# Side-chain swaps in an antibody against rice glycine cleavage system H protein

The target is the mitochondrial glycine cleavage system H protein of Oryza sativa subsp. indica.

Target sequence: STVLDGLKYSSSHEWVKNDGSVATIGITDHAQGHLGEVVFVELPEAGAKVSQGGAFGNVESVKATSDINSPISGEVVEVNDKLSETPGLINSSPYEDGWMIKVKPSSPSELDALLDPAKYTKHCEEEDAH

Starting Fv (heavy-chain residues prefixed H:, light-chain residues L:, each chain numbered sequentially): VH: EVQLVQSGAEVKKPGSSVKVSCKASGGTFSDFTISWVRQAPGQGLEWMGVINVLYGTANYAQKFQGRVTITADESTSTAYMELSSLRSEDTAVYYCARRASHILAEDRTTYWGQGTLVTVSS VL: NFMLTQPHSVSESPGKTVTISCTRSSGKGRLRRVQWYQQRPGSAPTTVIYDYHKRASGVPDRFSGSIDSSSNSASLTISGLKTEDEADYYCQSDDLSHQSWVFGGGTKLTVL

This is the structural model for those sequences.
């Protein structure tokens, strides 16, 4: 699976791209590969408040329905409305067209608790070894 | 084996606080959220709040904001709920409930503790 | 928050089928995380259905769950009713906007 430089990661497989004033959040290539084909996504509405570690949505694959947790606290400013019609974008384009929410961070220091690409890669290798 | 074992029943006076514990076994504690749910006599289930063990972050129902504190101790695999400024209306059975917070978790069942009766009387 | 509405009580004879409804007051498409809990008197709740249709371990296959997006509802169906099924049943879903749980009011099932 692919791990991109320049992102931050949670051990629960969410990624964050911080563009300064807005952060984009989705699930990783590792997560989509293990989930299998995504058939449904539920996301919040713009204006919702999310807390670090709180569930902001869920993803249903052919295998299971799973919560997606926010790696950071903030206010949701944009939601990817293409995922309601084309949830498979999460599988085919997890880091680009498969983004899920954009958040205005309320506590920027929370990013320091997240994994850099090297640590996230090691986490995935350890998880797969089991 | 998944088990959630809660502390024993308590009798409290109005204005005091109670702290209920919930020791979780089975799985890796940081993979879970722990919710606290109460049930007054003859009533339904009422969600109080949740902690994400990985981050140590809690979210509370608006009704309890300012009175409830939910914490977790990863070293003992134990979550705690403390409710302050107790009133007679707080008499209820308090449950902890565990749910996977890991997107790749295989067991997504909600598991419940046995419940802790808290009686608030003068 | 939204509300989940359940009938207060349902009753049916042994061997028959009962369906307990759980209707959301607002929103659509958020029914896929509905949980169903069984609670016998004096006991803690236990999960019978998670993720709207999946049976928890040890739950008989006569218990099933479904959703109907057009009516914004979920249903718990119990076929071949047994007296041991007599209990309170709660539906529960997540409020993604408040990162919280919402419970239905509960349904008392009586097996006559």

All structures and binding outcomes here are computational predictions, and none has been measured.

## Round 1: H:Ser101Thr

H:Ser101Thr is predicted to be neutral, so the starting design remains the incumbent. Both residues hydrogen-bond to target Asn69 through their backbone, which probably explains why an extra methyl group matters little.

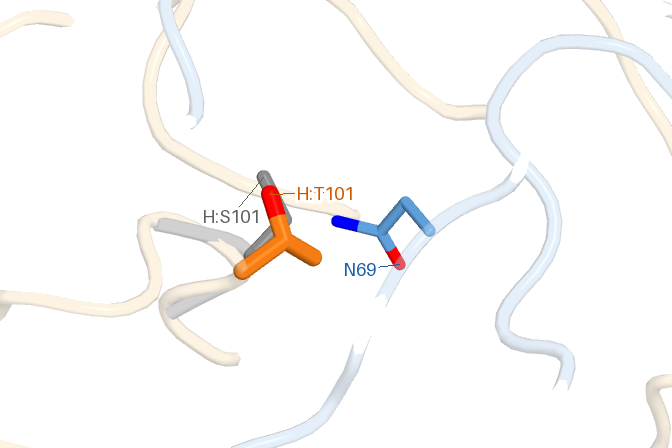
H:Ser101Thr beside target Asn69, with the old side chain gray, the new one orange and the target blue. Throughout, dashed lines are the polar contacts of just the one model drawn; the description keeps to bonds found in a majority of the models.

## Round 2: L:Arg30Tyr and L:Arg33Leu

Together, L:Arg30Tyr and L:Arg33Leu are predicted to be slightly deleterious and are dropped. L:Tyr30 stays against target Glu42, replacing a hydrogen bond to target Leu43 with one to Glu42. L:Leu33 still touches target Asn58 but loses Thr65 and the salt bridge to Asp67. Depriving that carboxylate of a polar partner may be the cost, though neither swap is tested alone.

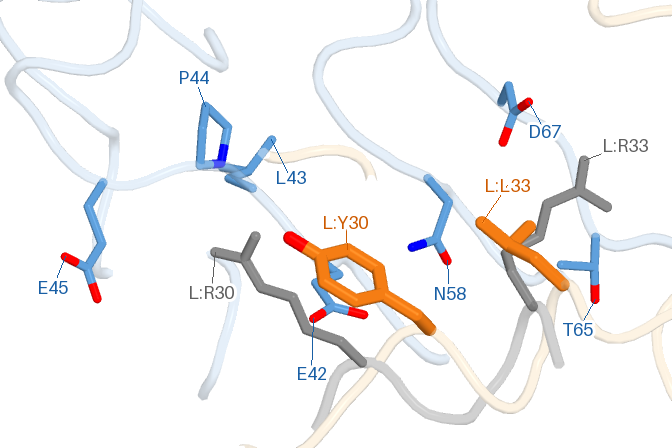
L:Arg30Tyr and L:Arg33Leu with target Glu42, Leu43, Asn58, Thr65 and Asp67.

## Round 3: L:Asp51Gln

The prediction for L:Asp51Gln is neutral, and aspartate stays. Glutamine keeps the contact with target Thr65 and adds a hydrogen bond to its backbone. However, L:Tyr52 loses its bond to target Glu60, possibly cancelling the gain.

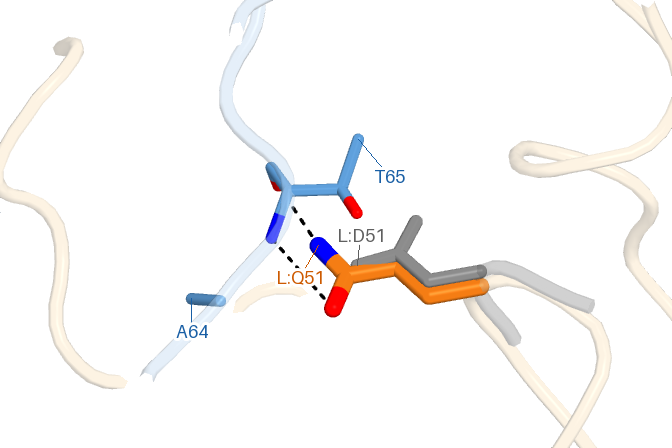
L:Asp51Gln with target Ala64 and Thr65.

## Round 4: H:Asn52Leu and L:Gln99Ser

Pairing H:Asn52Leu with L:Gln99Ser is predicted to be neutral, leaving the incumbent in place. H:Leu52 rests on target Gly53 and Gly54 without asparagine's hydrogen bond. The short L:Ser99 gives up glutamine's bonds to the target backbone at Ser51, Gly54 and Ala55. A new backbone bond between L:Ser97 and target Lys49 may compensate.

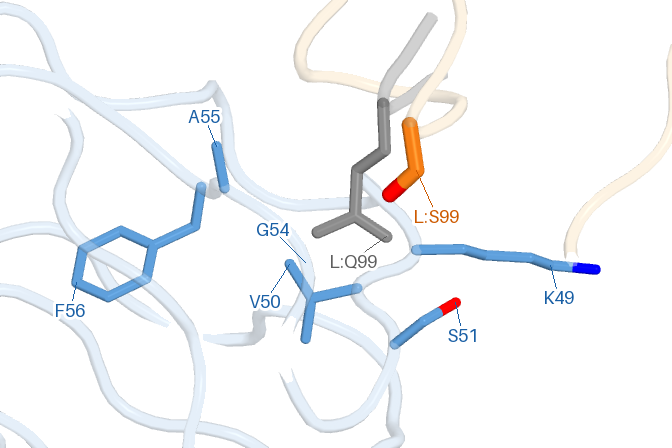
L:Gln99Ser with target Lys49, Val50, Ser51, Gly54 and Ala55.

## Round 5: H:Leu54Thr

H:Leu54Thr is predicted to be neutral and is not kept. Either residue only grazes target Ser11, suggesting a peripheral position. Elsewhere, H:Tyr55 gains hydrogen bonds while H:His102 and H:Arg108 lose theirs.

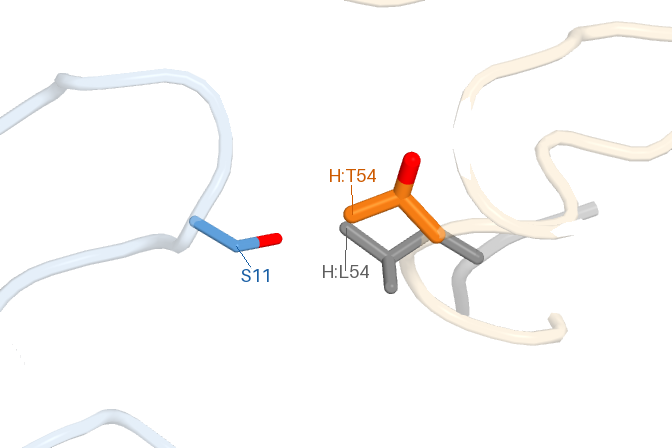
H:Leu54Thr beside target Ser11.

## Round 6: L:Leu96Val

L:Leu96Val is predicted to be beneficial, and this design becomes the incumbent. Valine retains leucine's contacts with target Glu42, Phe56 and Gly57 and adds Pro44, while neighboring L:Ser97 gains a hydrogen bond to the backbone of target Glu45. Valine branches closer to the main chain, which may let the loop settle more snugly here.

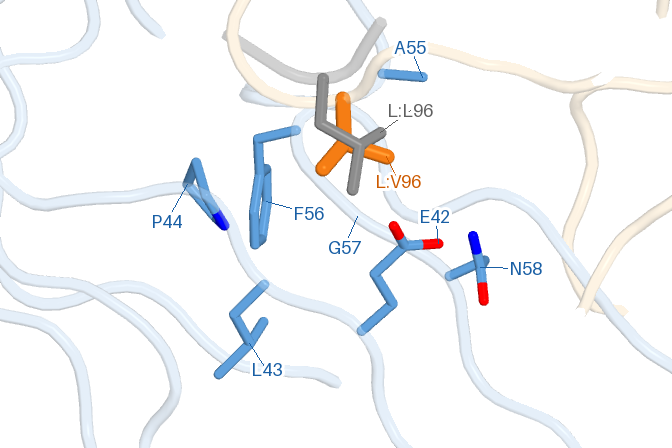
L:Leu96Val with target Glu42, Pro44, Phe56 and Gly57.

## Round 7: L:Arg33Asn and L:Asp94Leu

The combination of L:Arg33Asn and L:Asp94Leu is predicted to be slightly beneficial, and both are carried forward. L:Asn33 replaces the salt bridge to target Asp67 with a hydrogen bond, still touching Asn58 and Thr65. L:Leu94 removes a negative charge close to that same Asp67 and lies against target Ala55.

Relieving repulsion while preserving a polar partner is a plausible explanation, and would fit the contrast with L:Leu33 in round 2. The credit cannot be divided between the swaps.

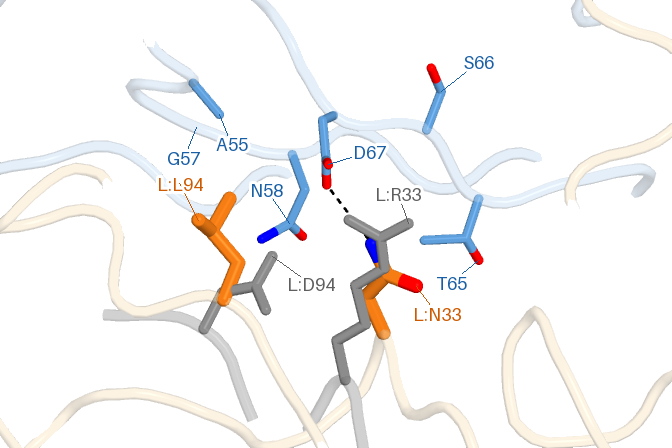
L:Arg33Asn and L:Asp94Leu with target Ala55, Asn58, Thr65 and Asp67.

## Round 8: H:Ser101Val and H:Arg108Lys

H:Ser101Val with H:Arg108Lys is predicted to be neutral, and neither is adopted. The backbone bond from H:101 to target Asn69 again survives a change of side chain. H:Lys108 touches target Ser66 but lacks arginine's hydrogen bonds to Thr65 and Ser66, which seem dispensable or offset by shifts elsewhere.

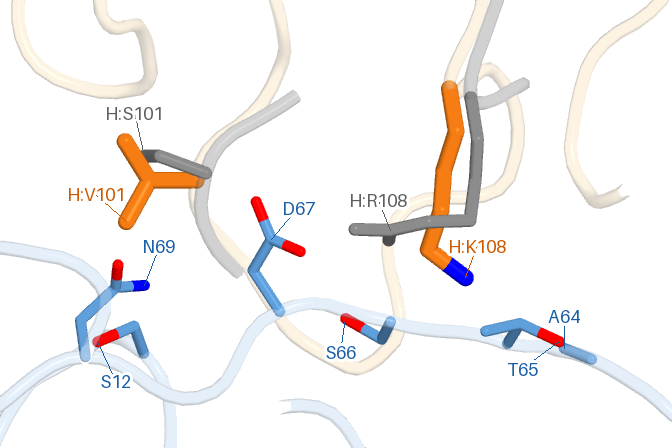
H:Ser101Val and H:Arg108Lys with target Thr65, Ser66 and Asn69.

## Round 9: H:Thr57Leu and H:Leu104Gln

Introducing H:Thr57Leu and H:Leu104Gln is predicted to be deleterious, so the incumbent stands. H:Leu57 still touches target Gln52 but has no hydroxyl to bond with its backbone. H:Gln104 gains hydrogen bonds to target His13 and His30 while losing contact with Ala31.

Burying an amide means stripping away its water, a cost that new bonds do not always repay. That penalty, the lost threonine bond, or both could be responsible.

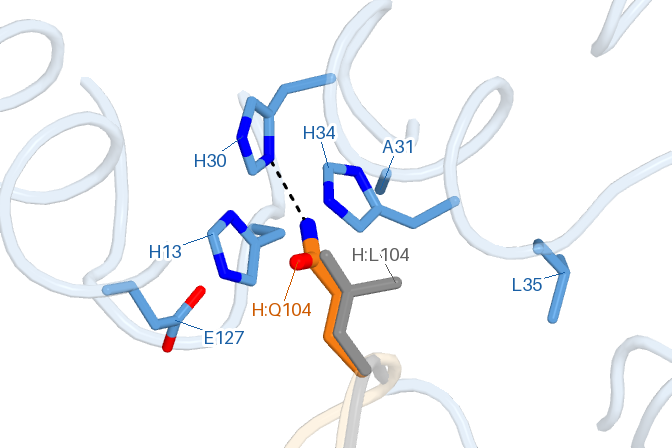
H:Leu104Gln with target His13, His30, Ala31 and His34.

## Round 10: H:Ile103Met and L:Val96Ile

H:Ile103Met and L:Val96Ile are jointly predicted to be neutral and are set aside. Where H:Ile103 touches target His13, Ile27, Ala31 and Leu35, methionine keeps only Ile27. L:Ile96, branched like valine, preserves the contacts with target Glu42, Phe56 and Gly57 and restores Pro44, which the incumbent's model has lost. Opposing effects could be hidden in this pair.

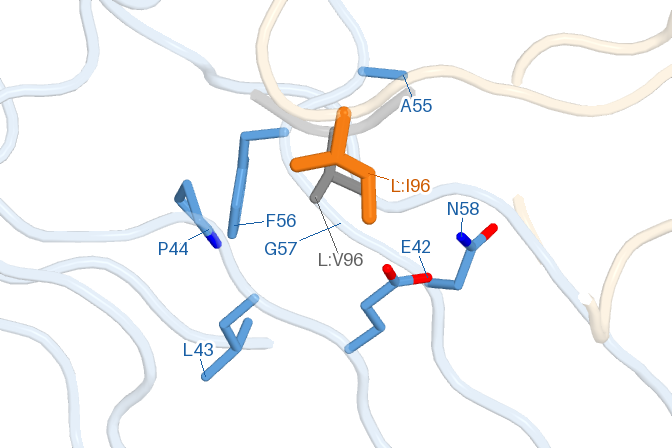
L:Val96Ile with target Glu42, Pro44, Phe56 and Gly57.

## Round 11: L:Lys54Trp and L:Val96Met

The prediction for L:Lys54Trp plus L:Val96Met is deleterious, and both are discarded. Tryptophan leans on target Lys63 but loses lysine's hydrogen bond to its backbone. Methionine keeps valine's contacts and adds target Leu43. The missing bond or the cost of ordering a flexible methionine might matter, but the contacts do not settle the cause.

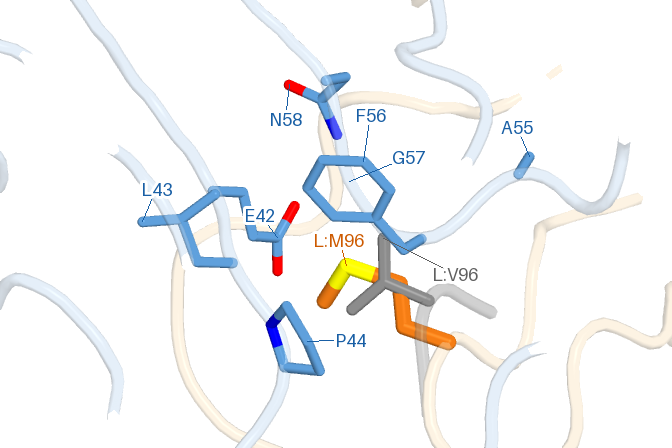
L:Val96Met with target Glu42, Leu43, Phe56 and Gly57.

## Round 12: H:His102Asn and L:Ser97Asn

Together, H:His102Asn and L:Ser97Asn are predicted to be slightly beneficial, and both join the incumbent. H:Asn102 exchanges histidine's contact with target Ser12 for hydrogen bonds to target Glu127 and the Ser11 backbone. Whereas L:Ser97 now only brushes target Ala48, asparagine meets Pro44 and bonds to the Glu45 backbone. Both amides find polar partners, so either could supply the gain.

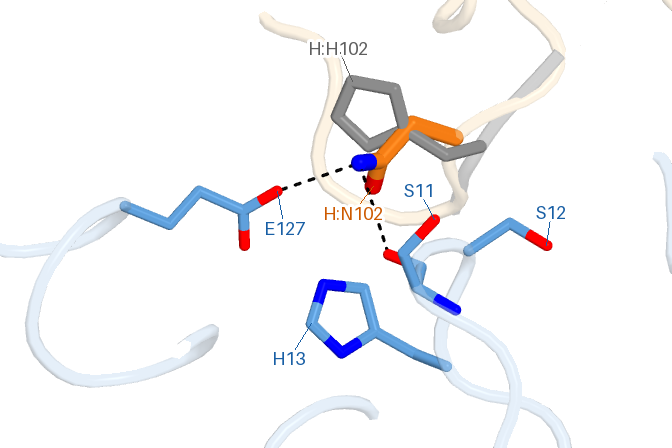
H:His102Asn with target Ser11, Ser12, His13 and Glu127.

## Round 13: H:Asn52Val and L:Tyr52Asn

Combining H:Asn52Val and L:Tyr52Asn is predicted to be neutral, so nothing changes. H:Val52 touches target Gly53 without the former hydrogen bond, much as leucine does in round 4. L:Asn52 gives up tyrosine's packing against target Glu60 but keeps a hydrogen bond to it and adds one to Thr65, perhaps an even trade.

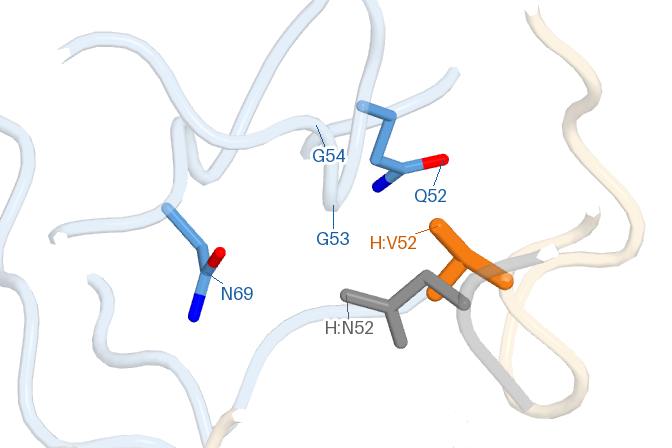
H:Asn52Val with target Gln52, Gly53 and Gly54.

## Round 14: H:Asn102Asp and L:Val96Phe

H:Asn102Asp with L:Val96Phe is predicted to be neutral and is not retained. Aspartate loses asparagine's hydrogen bonds and puts a negative charge near target Glu127. Phenylalanine leaves target Leu43 and Pro44 but spreads onto Ala55, Asn58 and Asp67. Broader packing may mask repulsion, so this does not show that either swap is harmless alone.

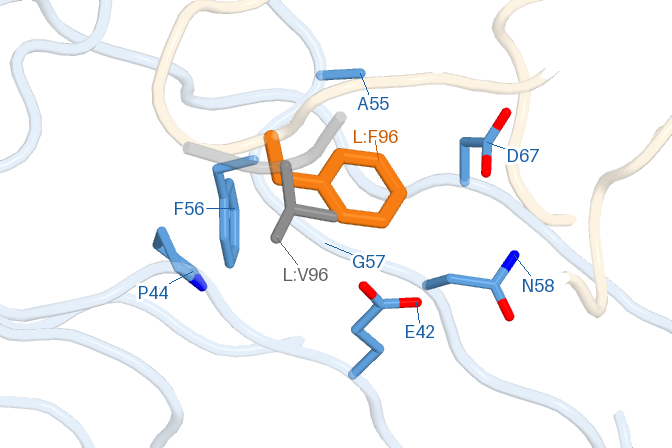
L:Val96Phe with target Pro44, Ala55, Phe56, Asn58 and Asp67.

## Round 15: L:Arg32Ile and L:Tyr52Asn

A neutral outcome is predicted for L:Arg32Ile and L:Tyr52Asn, and the incumbent holds. Isoleucine forfeits the salt bridge to target Glu60 but lies against Phe40, Asn58, Glu60 and Thr65. L:Asn52 bonds to target Thr65 instead of Glu60. Added packing may make up for the lost polar contacts.

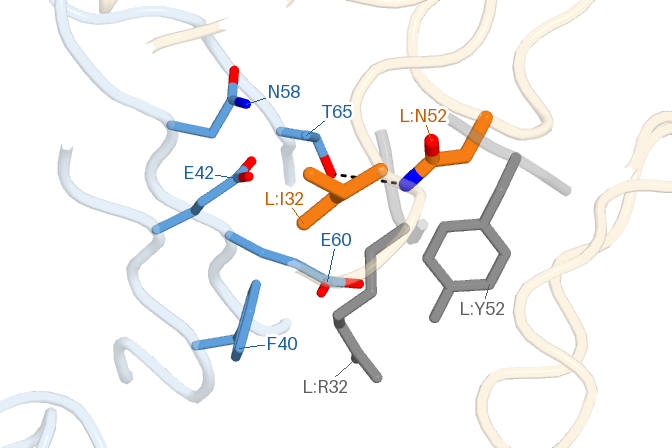
L:Arg32Ile and L:Tyr52Asn with target Phe40, Asn58, Glu60 and Thr65.

## Round 16: H:Asn102His and L:Leu94Met

H:Asn102His and L:Leu94Met are predicted to be neutral together, and neither is kept. Histidine returns to target Ser12, losing the bonds to Ser11 and Glu127, while methionine covers target Ala55 as leucine does. This cautions against crediting round 12 to H:Asn102 alone.

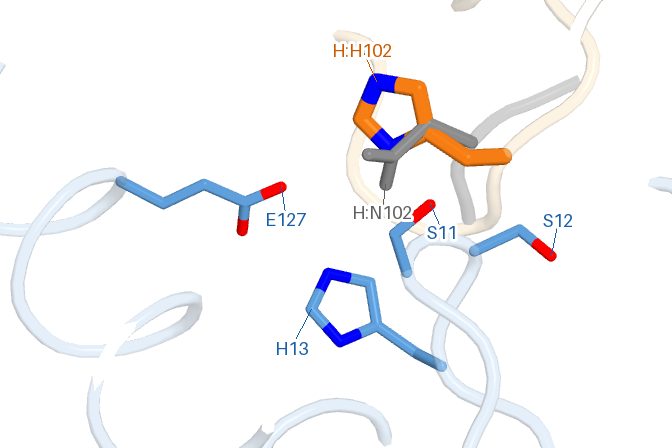
H:Asn102His with target Ser11, Ser12, His13 and Glu127.

## The resulting design

The best design carries H:His102Asn, L:Arg33Asn, L:Asp94Leu, L:Leu96Val and L:Ser97Asn. Together they are predicted to be strongly beneficial relative to the start, and the interface is modelled with confidence.

Final Fv: VH: EVQLVQSGAEVKKPGSSVKVSCKASGGTFSDFTISWVRQAPGQGLEWMGVINVLYGTANYAQKFQGRVTITADESTSTAYMELSSLRSEDTAVYYCARRASNILAEDRTTYWGQGTLVTVSS VL: NFMLTQPHSVSESPGKTVTISCTRSSGKGRLRNVQWYQQRPGSAPTTVIYDYHKRASGVPDRFSGSIDSSSNSASLTISGLKTEDEADYYCQSLDVNHQSWVFGGGTKLTVL

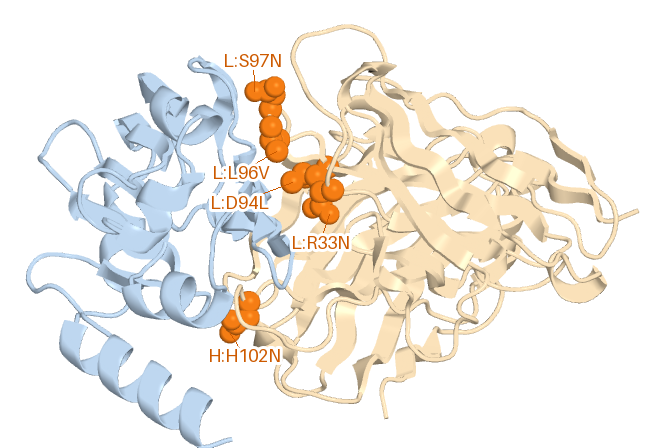
The final complex, with the target pale blue, the binder pale orange and side chains that differ from the start as orange spheres.

## What this target wants from a binder

The clearest predicted preference is for valine over leucine at L:96, against target Glu42, Pro44, Phe56 and Gly57. Small size alone is not the rule, since isoleucine and phenylalanine are tolerated in paired swaps. Near target Asp67, the predictions favor a hydrogen-bond donor at L:33 combined with a nonpolar residue at L:94. They also slightly favor the pair of asparagines at H:102 and L:97.

In the heavy chain, nonpolar H:Ile103 and H:Leu104 cover the patch formed by target His13, Ile27, Ala31, His34 and Leu35. Polar H:Thr57 and L:Lys54 bond to the target backbone. H:101 binds through its own backbone and accepts several small side chains, while H:52 and L:52 also appear flexible in their requirements.

The predictions argue against an acid at L:94, leucine at L:33 or H:57, tyrosine at L:30, glutamine at H:104, tryptophan at L:54 and methionine at L:96. Each of these cautions comes from a paired swap, so the individual effects remain uncertain.